Student: The target is an XRE family transcriptional regulator from Burkholderiales: MQSSRLNPPAQKDLRRAFAEAIVERRNELAVSQEMLAEACDLSVSYVSLLERGQRNLTVYSAAKLAAALGMQTSQLVLLAEAKLKNLKRQ

The starting binder is an antibody Fv: VH: QVQLQQPGTDLVKPGASVKLSCKASGYTSNIVFLHWVKQRPGQGLEWIGNILIRNGKTNQNEKFKNKATLTVDKSSSTAYMHLSSLTSEDSAVYYCAIEYRGEYYWGQGTTLTVSS VL: DIVMTQSQKFMSTSVGDRVSVTCKASQNIGTYLAWYQQKPGQSPKALIYSASNRFSGVPDRFTGSGSGTDFTLTISDVQSEDLTEYFCEQGYARPLTFGGGTKLEIK

Folding the sequences together gives this model.
């Protein structure tokens, strides 16, 4: 009874992948969580939760973060998918 | 389409100050952070700091805290770096740079010469 | 500050060869490393981010590798326009810091 159904990543792993992508990109810009939050009209606490992997990223928040991080939303997702790939190797 | 315009050269005397400019053209409303980088021959590149265009808040390399002051005039889409108490060590090329849509855009740089 | 060391200032190579430029960080920076190319009289051009990912429009002959403290930019099938200077940069911690550069020369 094997199906063609895809196996989506675990919620924890996806949260961690986006957290790592956001942290990496923010560090490359040399900005604080406060400055990033200000740049994209998100609360500092929300950015902090995202970076700790304790909140799912909505599509709208992803678009805001990507723009503030100097990238397209698709590029942020691709970076996160690269992080997810490394997590699965471990 | 985004371009960063910097004056090509500036010649100043020791002890003076100078205000270097970086004018953005193109989709300037989408520029969020702007960086300044110093390059001396033989010393490579040094990150000076960045500025949040929206409100002028800065992060600066501690090495440049008392040397450089970063500001922005949003209405003219121009970022400024004020360098004070100039010495021969300040002679360098100064670049501005931004990240936009996953690409890095650099100005052509301003060559500052502090004559002795 | 995190010190980025490019131990060779100059490297000799020939068109068509394979050459590797190295960069060492003074502490573990994970994969938070970028590579830049700079031609004489021009501003830097970004080649690689996150240690191994090419920026848009960067030829496939440029490959980044490494993690932790040791990083390599490899240029396969070197072209004449590649005979210029390369810098690494860490994006792990403020202040952002750069390697001293490696200049590739003919011969």
């Amino acid at each position: 009874m094997q199906s063609s159904r895809l196996n989506p990543p675990a919620q924890k792993d996806l949260r961690r992948a986006f957290a790592e992508a956001i942290v990496e990109r923010r560090n490359e810009l040399a900005v604080s969580q406060e400055m990033l939050a200000e740049a994209c009209d998100l609360s500092v606490s929300y950015v902090s939760l995202l970076e700790r992997g304790q909140r799912n990223l909505t599509v709208y928040s992803a678009a805001k973060l990507a723009a503030a991080l100097g990238m397209q939303t698709s590029q942020l997702v691709l970076l996160a998918e690269a992080k997810l790939k490394n997590l699965k190797r471990q | 389409q985004v371009q960063l315009q910097q004056p090509g050269t500036d010649l100043v005397k020791p002890g003076a100050s100078v205000k270097l400019s970086c004018k953005a053209s193109g989709y300037t409303s989408n520029i969020v952070f702007l960086h300044w980088v110093k390059q001396r021959p033989g010393q490579g590149l040094e990150w000076i700091g960045n500025i949040l265009i929206r409100n002028g808040k800065t992060n600066q390399n501690e090495k440049f805290k008392n040397k450089a002051t970063l500001t922005v005039d949003k209405s003219s889409s121009t970022a400024y770096m004020h360098l004070s108490s100039l010495t021969s060590e300040d002679s360098a090329v100064y670049y501005c740079a931004i990240e936009y849509r996953g690409e890095y855009y650099w100005g052509q740089g301003t060559t500052l010469t502090v004559s002795s | 500050d995190i010190v980025m060391t490019q131990s060779q200032k100059f490297m000799s190579t020939s068109v068509g060869d394979r050459v590797s430029v190295t960069c060492k960080a003074s502490q573990n920076i994970g994969t938070y490393l970028a590579w830049y190319q700079q031609k004489p009289g021009q501003s830097p051009k970004a080649l690689i981010y996150s240690a191994s990912n090419r920026f848009s429009g960067v030829p496939d002959r440029f490959t980044g590798s490494g993690s932790g403290t040791d990083f390599t930019l490899t240029i396969s099938d070197v072209q004449s326009e590649d005979l210029t200077e390369y810098f690494c940069e860490q994006g792990y911690a403020r202040p952002l810091t750069f390697g001293g550069g490696t200049k590739l020369e003919i011969k």

Where do they meet?

Tutor: At a mostly helical site, where the target's nonpolar Leu29, Ala30, Val31, Met35 and Ala39 lie among acidic Glu24, Glu28, Glu38 and Asp41. CDR-H3 reaches a target loop at Gly70. Every structure and binding outcome here is a computational prediction, not a measurement. Numbering runs sequentially along each chain, binder residues are marked VH or VL, and the template is the best design so far.

Student: What comes of VH Tyr104 to Asp with VL Ser50 to Phe?

Tutor: The CDR-H3 tyrosine grazes target Arg25 and Glu28, and the CDR-L2 serine hydrogen-bonds to target Glu24. The design ranks far lower, with no reliable pose. Replacing a small hydrogen-bonding group with a bulky ring may hurt, but either edit could be responsible.

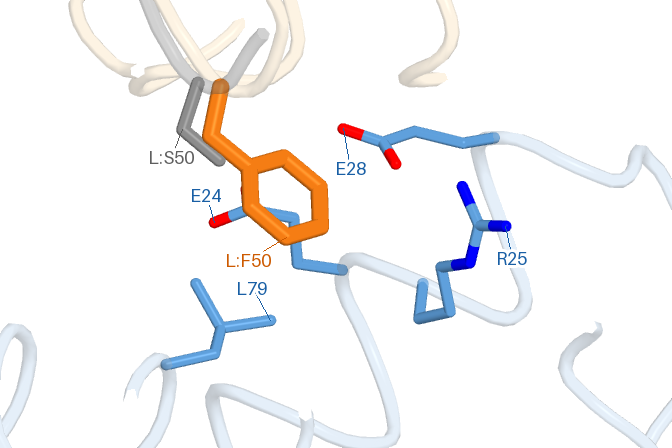
VL Ser50 to Phe, overlaid on the template's pose near Glu24 and Glu28, with the old side chain gray, the new one orange and target residues blue. Only one of the repeated predictions is pictured each time, with dashes for its possible hydrogen bonds; the text goes by what most predictions agree on, which may be fewer bonds.

Student: And VL Gly91 to Asn with VL Leu96 to Ile?

Tutor: In CDR-L3, the glycine makes a backbone-to-backbone hydrogen bond with target Glu28, and the leucine rests against target Ala30. The predicted effect is strongly negative. The binder's placement becomes uncertain; perhaps the close backbone approach leaves no room for a side chain.

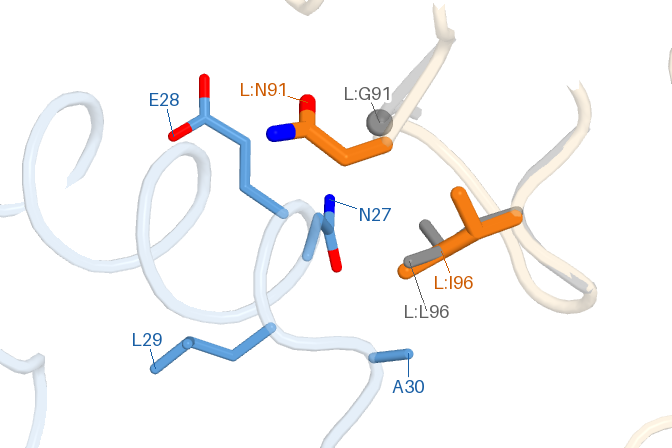
VL Gly91 to Asn and Leu96 to Ile, overlaid on the template's pose beside target Asn27 through Ala30.

Student: How about VH Leu52 to Met with VH Asn55 to Thr?

Tutor: In CDR-H2, the leucine contacts target Ala39 and the asparagine hydrogen-bonds to target Glu38. This design is predicted to bind much more weakly. Its contacts cannot be trusted, though the shorter threonine may fail to reach the glutamate.

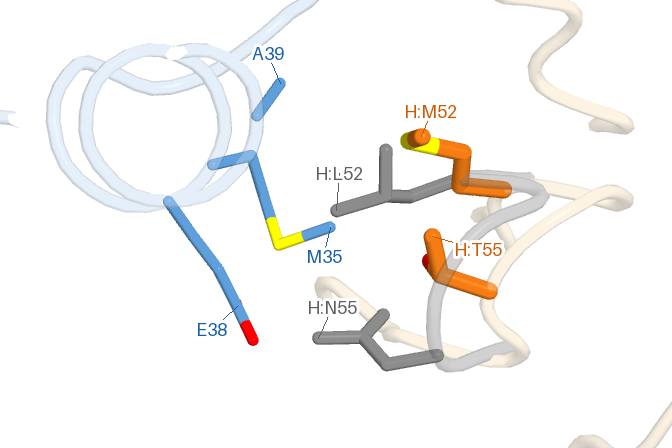
VH Leu52 to Met and Asn55 to Thr, with target Met35, Glu38 and Ala39.

Student: What about VH Asn59 to Gln with VL Tyr92 to Phe?

Tutor: The CDR-H2 asparagine hydrogen-bonds to the target's Ala30 backbone and touches its Met35. The CDR-L3 tyrosine uses its own backbone to bond with target Asn27. The pair is far inferior by the score and has no dependable pose. Glutamine's extra carbon could misplace the amide, though the edits are not separated.

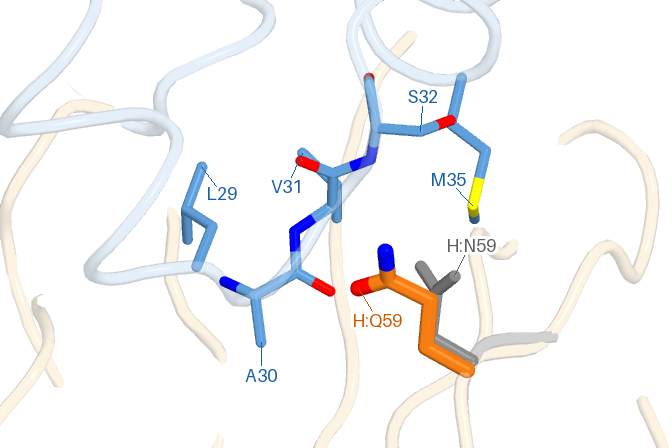
VH Asn59 to Gln, overlaid on the template's pose near target Ala30 and Met35.

Student: How does VH Asn55 to Ile fare with VL Tyr92 to Trp?

Tutor: These are the residues bonding to target Glu38 and Asn27, respectively. The design ranks far lower, and its docking is unresolved. Isoleucine's side chain cannot donate a hydrogen bond, which may matter, as may tryptophan's bulk.

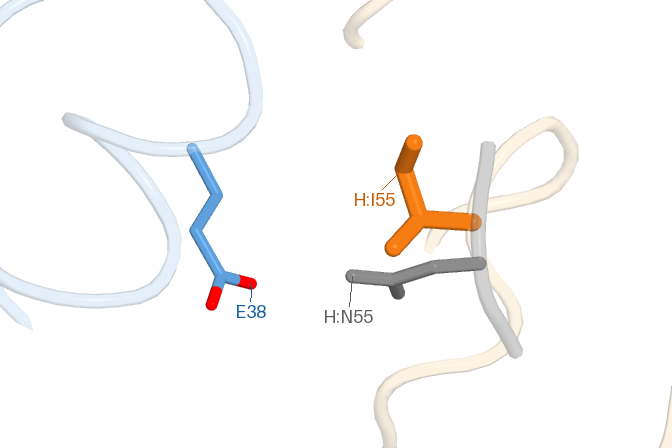
VH Asn55 to Ile, overlaid on the template's pose beside target Glu38.

Student: And VH Leu52 to Val with VL Gly91 to Asp?

Tutor: The leucine lies against target Ala39, and the glycine bonds to the target's Glu28 backbone. Predicted binding is much weaker, and no clear pose emerges. Aspartate may be both crowded and repelled beside that glutamate, while valine may fall short of the alanine.

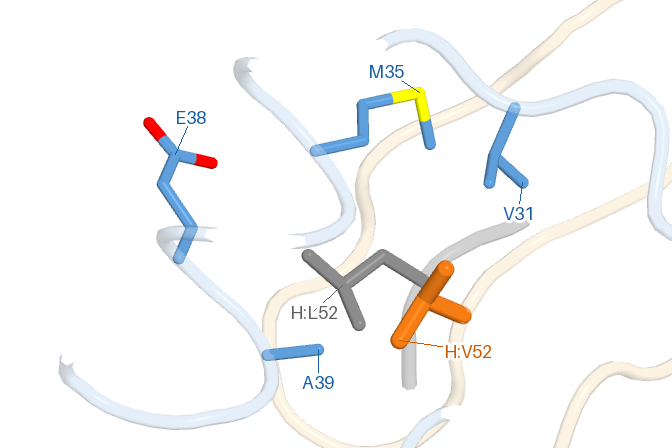
VH Leu52 to Val, overlaid on the template's pose near target Met35 and Ala39.

Student: What follows from VH Lys57 to Thr with VH Arg101 to Phe?

Tutor: The CDR-H2 lysine forms salt bridges with target Glu34 and Glu38. The CDR-H3 arginine leans on target Gln72, while its backbone bonds to target Gly70 and Gln75. The predicted effect is large and negative. Without a trustworthy pose, the loss of positive charge near an acidic surface is only a plausible cause.

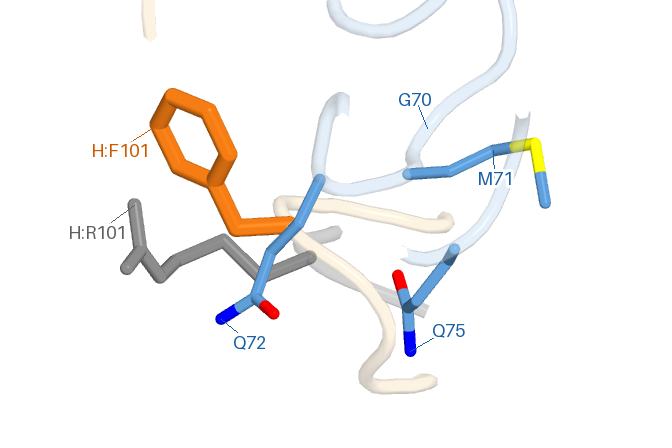
VH Arg101 to Phe, with target Gly70, Gln72 and Gln75.

Student: What about VH Arg54 to Lys with VH Arg101 to Gln?

Tutor: VH Arg54, in CDR-H2, bonds to the target's Glu38 backbone and forms a salt bridge with its Asp41. VH Arg101 meets target Gly70, Gln72 and Gln75. This design ranks higher and replaces the starting Fv as the template. Lysine preserves both interactions, and glutamine keeps the Gly70 and Gln72 contacts but loses the Gln75 bond. The contacts do not explain the gain.

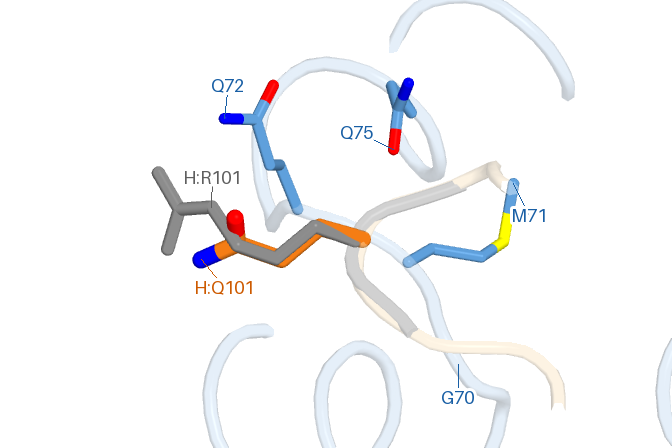
VH Arg101 to Gln, with target Gly70, Gln72 and Gln75.

Student: And VH Val32 to Arg with VL Tyr32 to His?

Tutor: The CDR-H1 valine touches target Ala68, and the CDR-L1 tyrosine covers target Glu24 and Asn27. The design ranks about the same, so the template stays. Arginine keeps the Ala68 contact and adds packing and a hydrogen bond at target Ala39, while histidine retains only Glu24. Gain and loss may cancel.

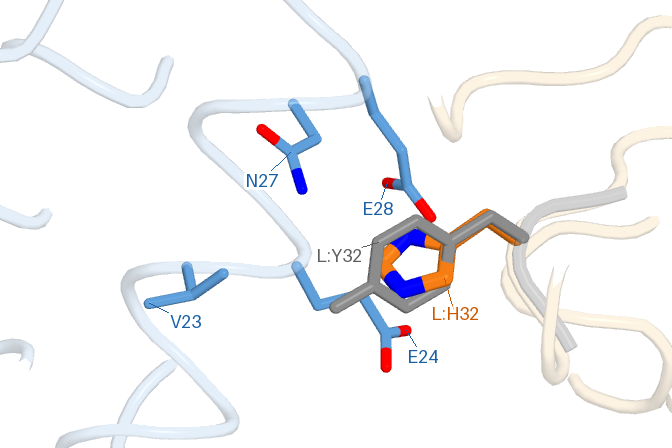
VL Tyr32 to His, with target Glu24, Asn27 and Glu28.

Student: How does VH Phe33 to Lys do with VH Tyr100 to Phe?

Tutor: The CDR-H1 phenylalanine sits on target Val31, Met35 and Ala39, whereas the CDR-H3 tyrosine only brushes target Gly70. The result is far inferior by the score and cannot be placed reliably. A charge on that nonpolar patch seems the likelier cause.

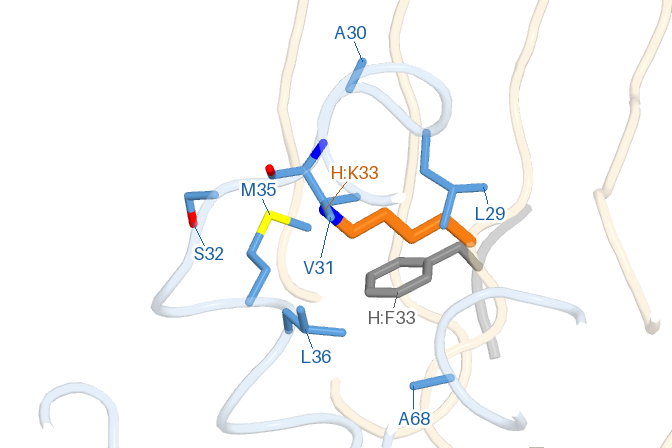
VH Phe33 to Lys, overlaid on the template's pose near target Leu29, Val31 and Met35.

Student: What comes of VH Glu99 to Val with VL Tyr32 to Arg?

Tutor: In the template, the CDR-H3 glutamate forms a salt bridge with target Arg25, and the tyrosine contacts target Glu24 and Asn27. The design is predicted to bind much more tightly and becomes the template. Valine nestles against target Leu29 and Gly70, and arginine lies along Glu24. Nonpolar packing may be worth more here than the salt bridge, and both edits make the binder more positive, which may suit this acidic site. Neither can take sole credit.

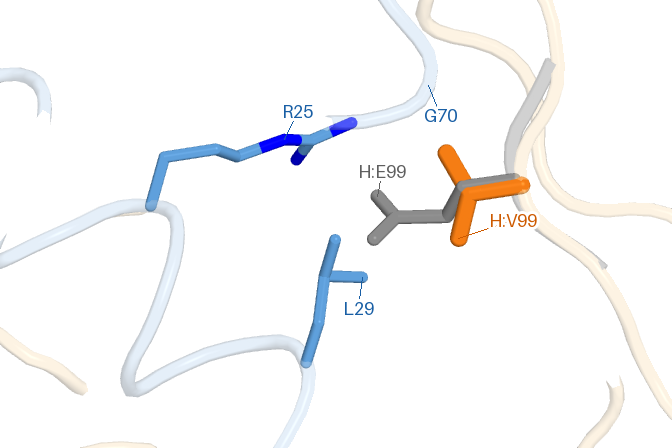
VH Glu99 to Val, with target Arg25, Leu29 and Gly70.

Student: And VH Phe33 to Trp with VL Tyr92 to Met?

Tutor: The phenylalanine still covers target Val31, Met35 and Ala39, while the tyrosine now just skims target Asn27. The design ranks lower. Tryptophan gains a hydrogen bond to the target's Ala68 backbone but loses Ala39, and VH Val32 comes off Ala68. Methionine remains marginal. The larger ring may disturb neighboring packing.

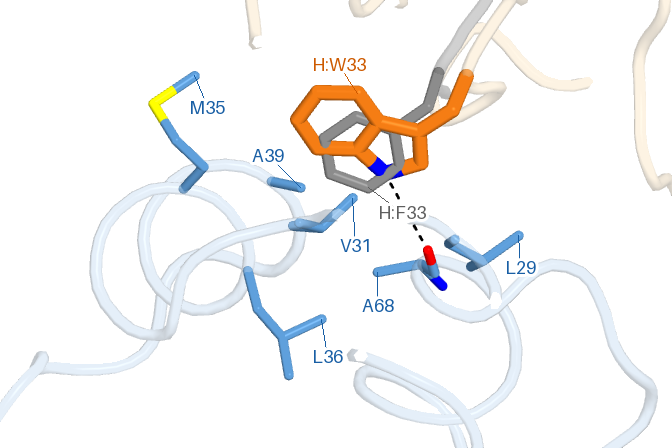
VH Phe33 to Trp, with target Val31, Met35, Ala39 and Ala68.

Student: What about VH Asn50 to Asp with VL Tyr92 to Leu?

Tutor: This CDR-H2 asparagine hydrogen-bonds to the target backbone at Leu29 and Ala30, and the tyrosine grazes target Asn27. The predicted effect is strongly negative. The binder shifts, leaving aspartate only faintly touching target Met35, and leucine target Ala30. VH Ile31 gains contacts, but VH Val32, Phe33 and His35 lose some. Aspartate cannot donate hydrogen bonds to backbone carbonyls, so an anchor is probably lost.

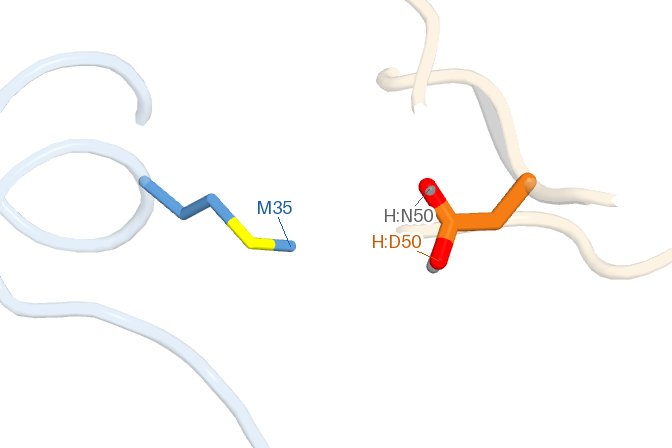
VH Asn50 to Asp near target Met35, with the template overlaid on the new pose.

Student: How about VH Tyr100 to Arg with VH Gly102 to Asp?

Tutor: In CDR-H3, the tyrosine brushes target Gly70, and the glycine bonds to it backbone to backbone. The design is predicted to bind more weakly. Both new residues hardly reach the target, that bond disappears, and VH Val99 loses Gly70 too. The loop may need glycine to approach so closely.

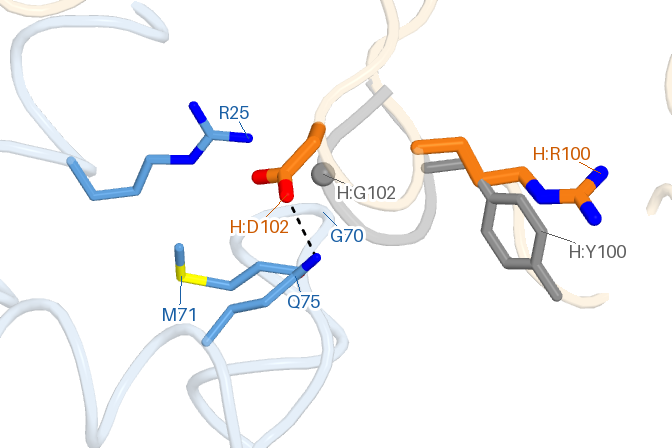
VH Gly102 to Asp and Tyr100 to Arg, with target Arg25, Gly70 and Gln75.

Student: And VH Glu103 to Tyr with VL Arg94 to Thr?

Tutor: The CDR-H3 glutamate has no consistent target contact, and the CDR-L3 arginine rests on target Ala30. Superior by the score, this design becomes the template. Tyrosine merely grazes target Gly70, and threonine Ala30. Elsewhere, VH Leu52 gains target Met35 and VL Thr31 bonds to target Glu24 and Lys83, while VH Gln101 loses target Gln72 and VL Ser50 its Glu24 bond. The benefit may therefore be indirect.

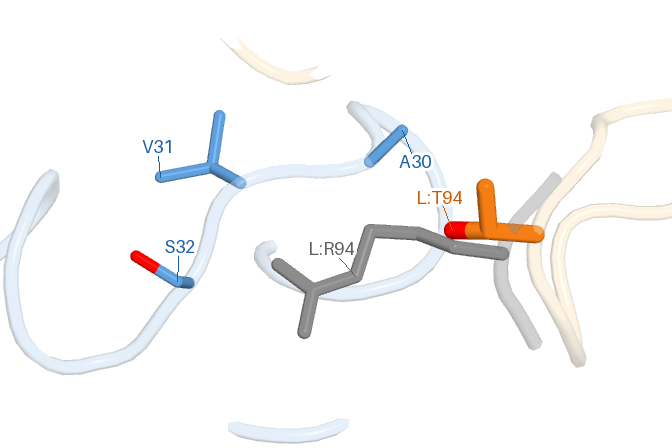
VL Arg94 to Thr, with target Ala30, Val31 and Ser32.

Student: What follows from VH Phe33 to Arg with VH Tyr100 to Phe?

Tutor: The phenylalanine occupies the target's Val31, Met35 and Ala39 patch, and the tyrosine lightly touches target Gly70. This design ranks far lower and lacks a credible pose. Like lysine, arginine probably suits the nonpolar patch poorly, although both designs share the VH Tyr100 edit, which could contribute.

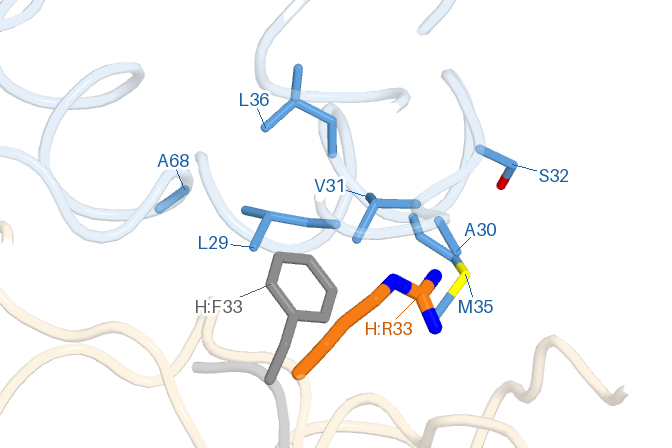
VH Phe33 to Arg, overlaid on the template's pose near target Leu29, Val31 and Met35.

Student: How does VH Asn50 to Tyr fare with VL Leu96 to Ile?

Tutor: The asparagine bonds to the target's Leu29 and Ala30 backbone, and the leucine contacts that alanine. Predicted binding is much weaker. Isoleucine keeps its contact, but tyrosine trades the hydrogen bonds for packing on target Val31 and Met35. VH Val32, His35 and Trp47 lose contacts as VH Ile31 and Leu52 gain others. As with aspartate, losing the amide's bonds is the likely cost.

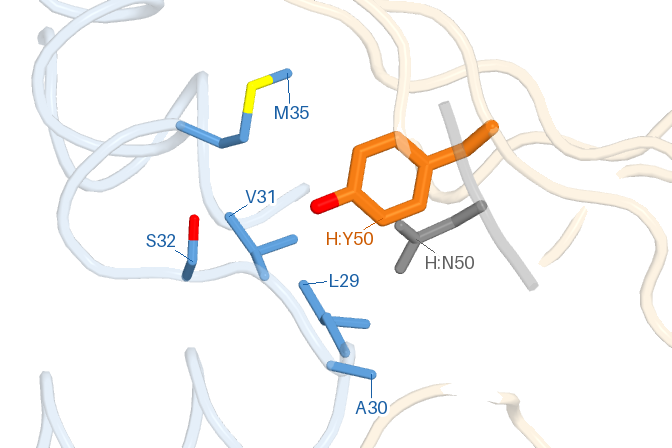
VH Asn50 to Tyr, with target Leu29, Ala30, Val31 and Met35.

Student: Which design is best overall?

Tutor: The current template, which ranks far higher than the start and has a confidently predicted interface: VH: QVQLQQPGTDLVKPGASVKLSCKASGYTSNIVFLHWVKQRPGQGLEWIGNILIKNGKTNQNEKFKNKATLTVDKSSSTAYMHLSSLTSEDSAVYYCAIVYQGYYYWGQGTTLTVSS VL: DIVMTQSQKFMSTSVGDRVSVTCKASQNIGTRLAWYQQKPGQSPKALIYSASNRFSGVPDRFTGSGSGTDFTLTISDVQSEDLTEYFCEQGYATPLTFGGGTKLEIK

It carries VH Arg54 to Lys, Glu99 to Val, Arg101 to Gln and Glu103 to Tyr, plus VL Tyr32 to Arg and Arg94 to Thr.

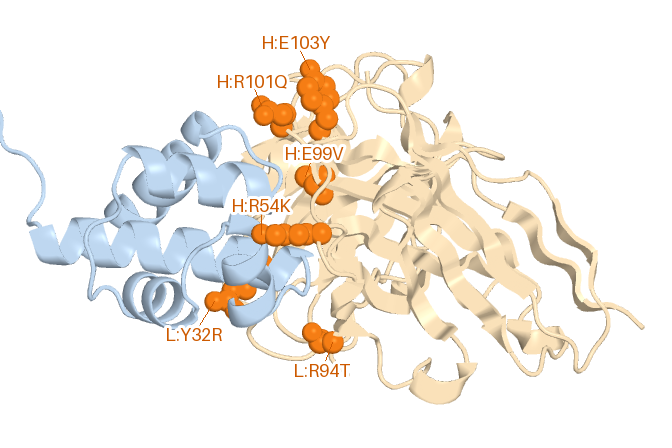
The final complex, with the target pale blue, the binder pale orange and side chains that differ from the start as orange spheres.

Student: So what does this target want from a binder?

Tutor: The predictions favor a nonpolar center held by closely fitted hydrogen bonds. VH Phe33 covers target Val31, Met35 and Ala39, helped by VH Leu52, while VH His35, VH Trp47 and VL Leu96 pack around target Leu29 and Ala30. The short amides of VH Asn50 and Asn59 bond to the target backbone, as do VL Gly91 and VH Gly102 through their own backbones.

Around that center, they favor positive or hydrogen-bonding side chains facing the acids: VH Lys54, Asn55 and Lys57 toward target Glu38 and Asp41, and VL Thr31, Arg32 and Ser50 toward target Glu24 and Glu28. In CDR-H3, they favor designs with uncharged VH Val99 and Tyr103 in place of glutamates.

They argue against charge or extra bulk at VH Phe33, replacing those asparagines, and adding side chains at the two glycines. Because every edit comes paired with another, each single-position preference remains an inference.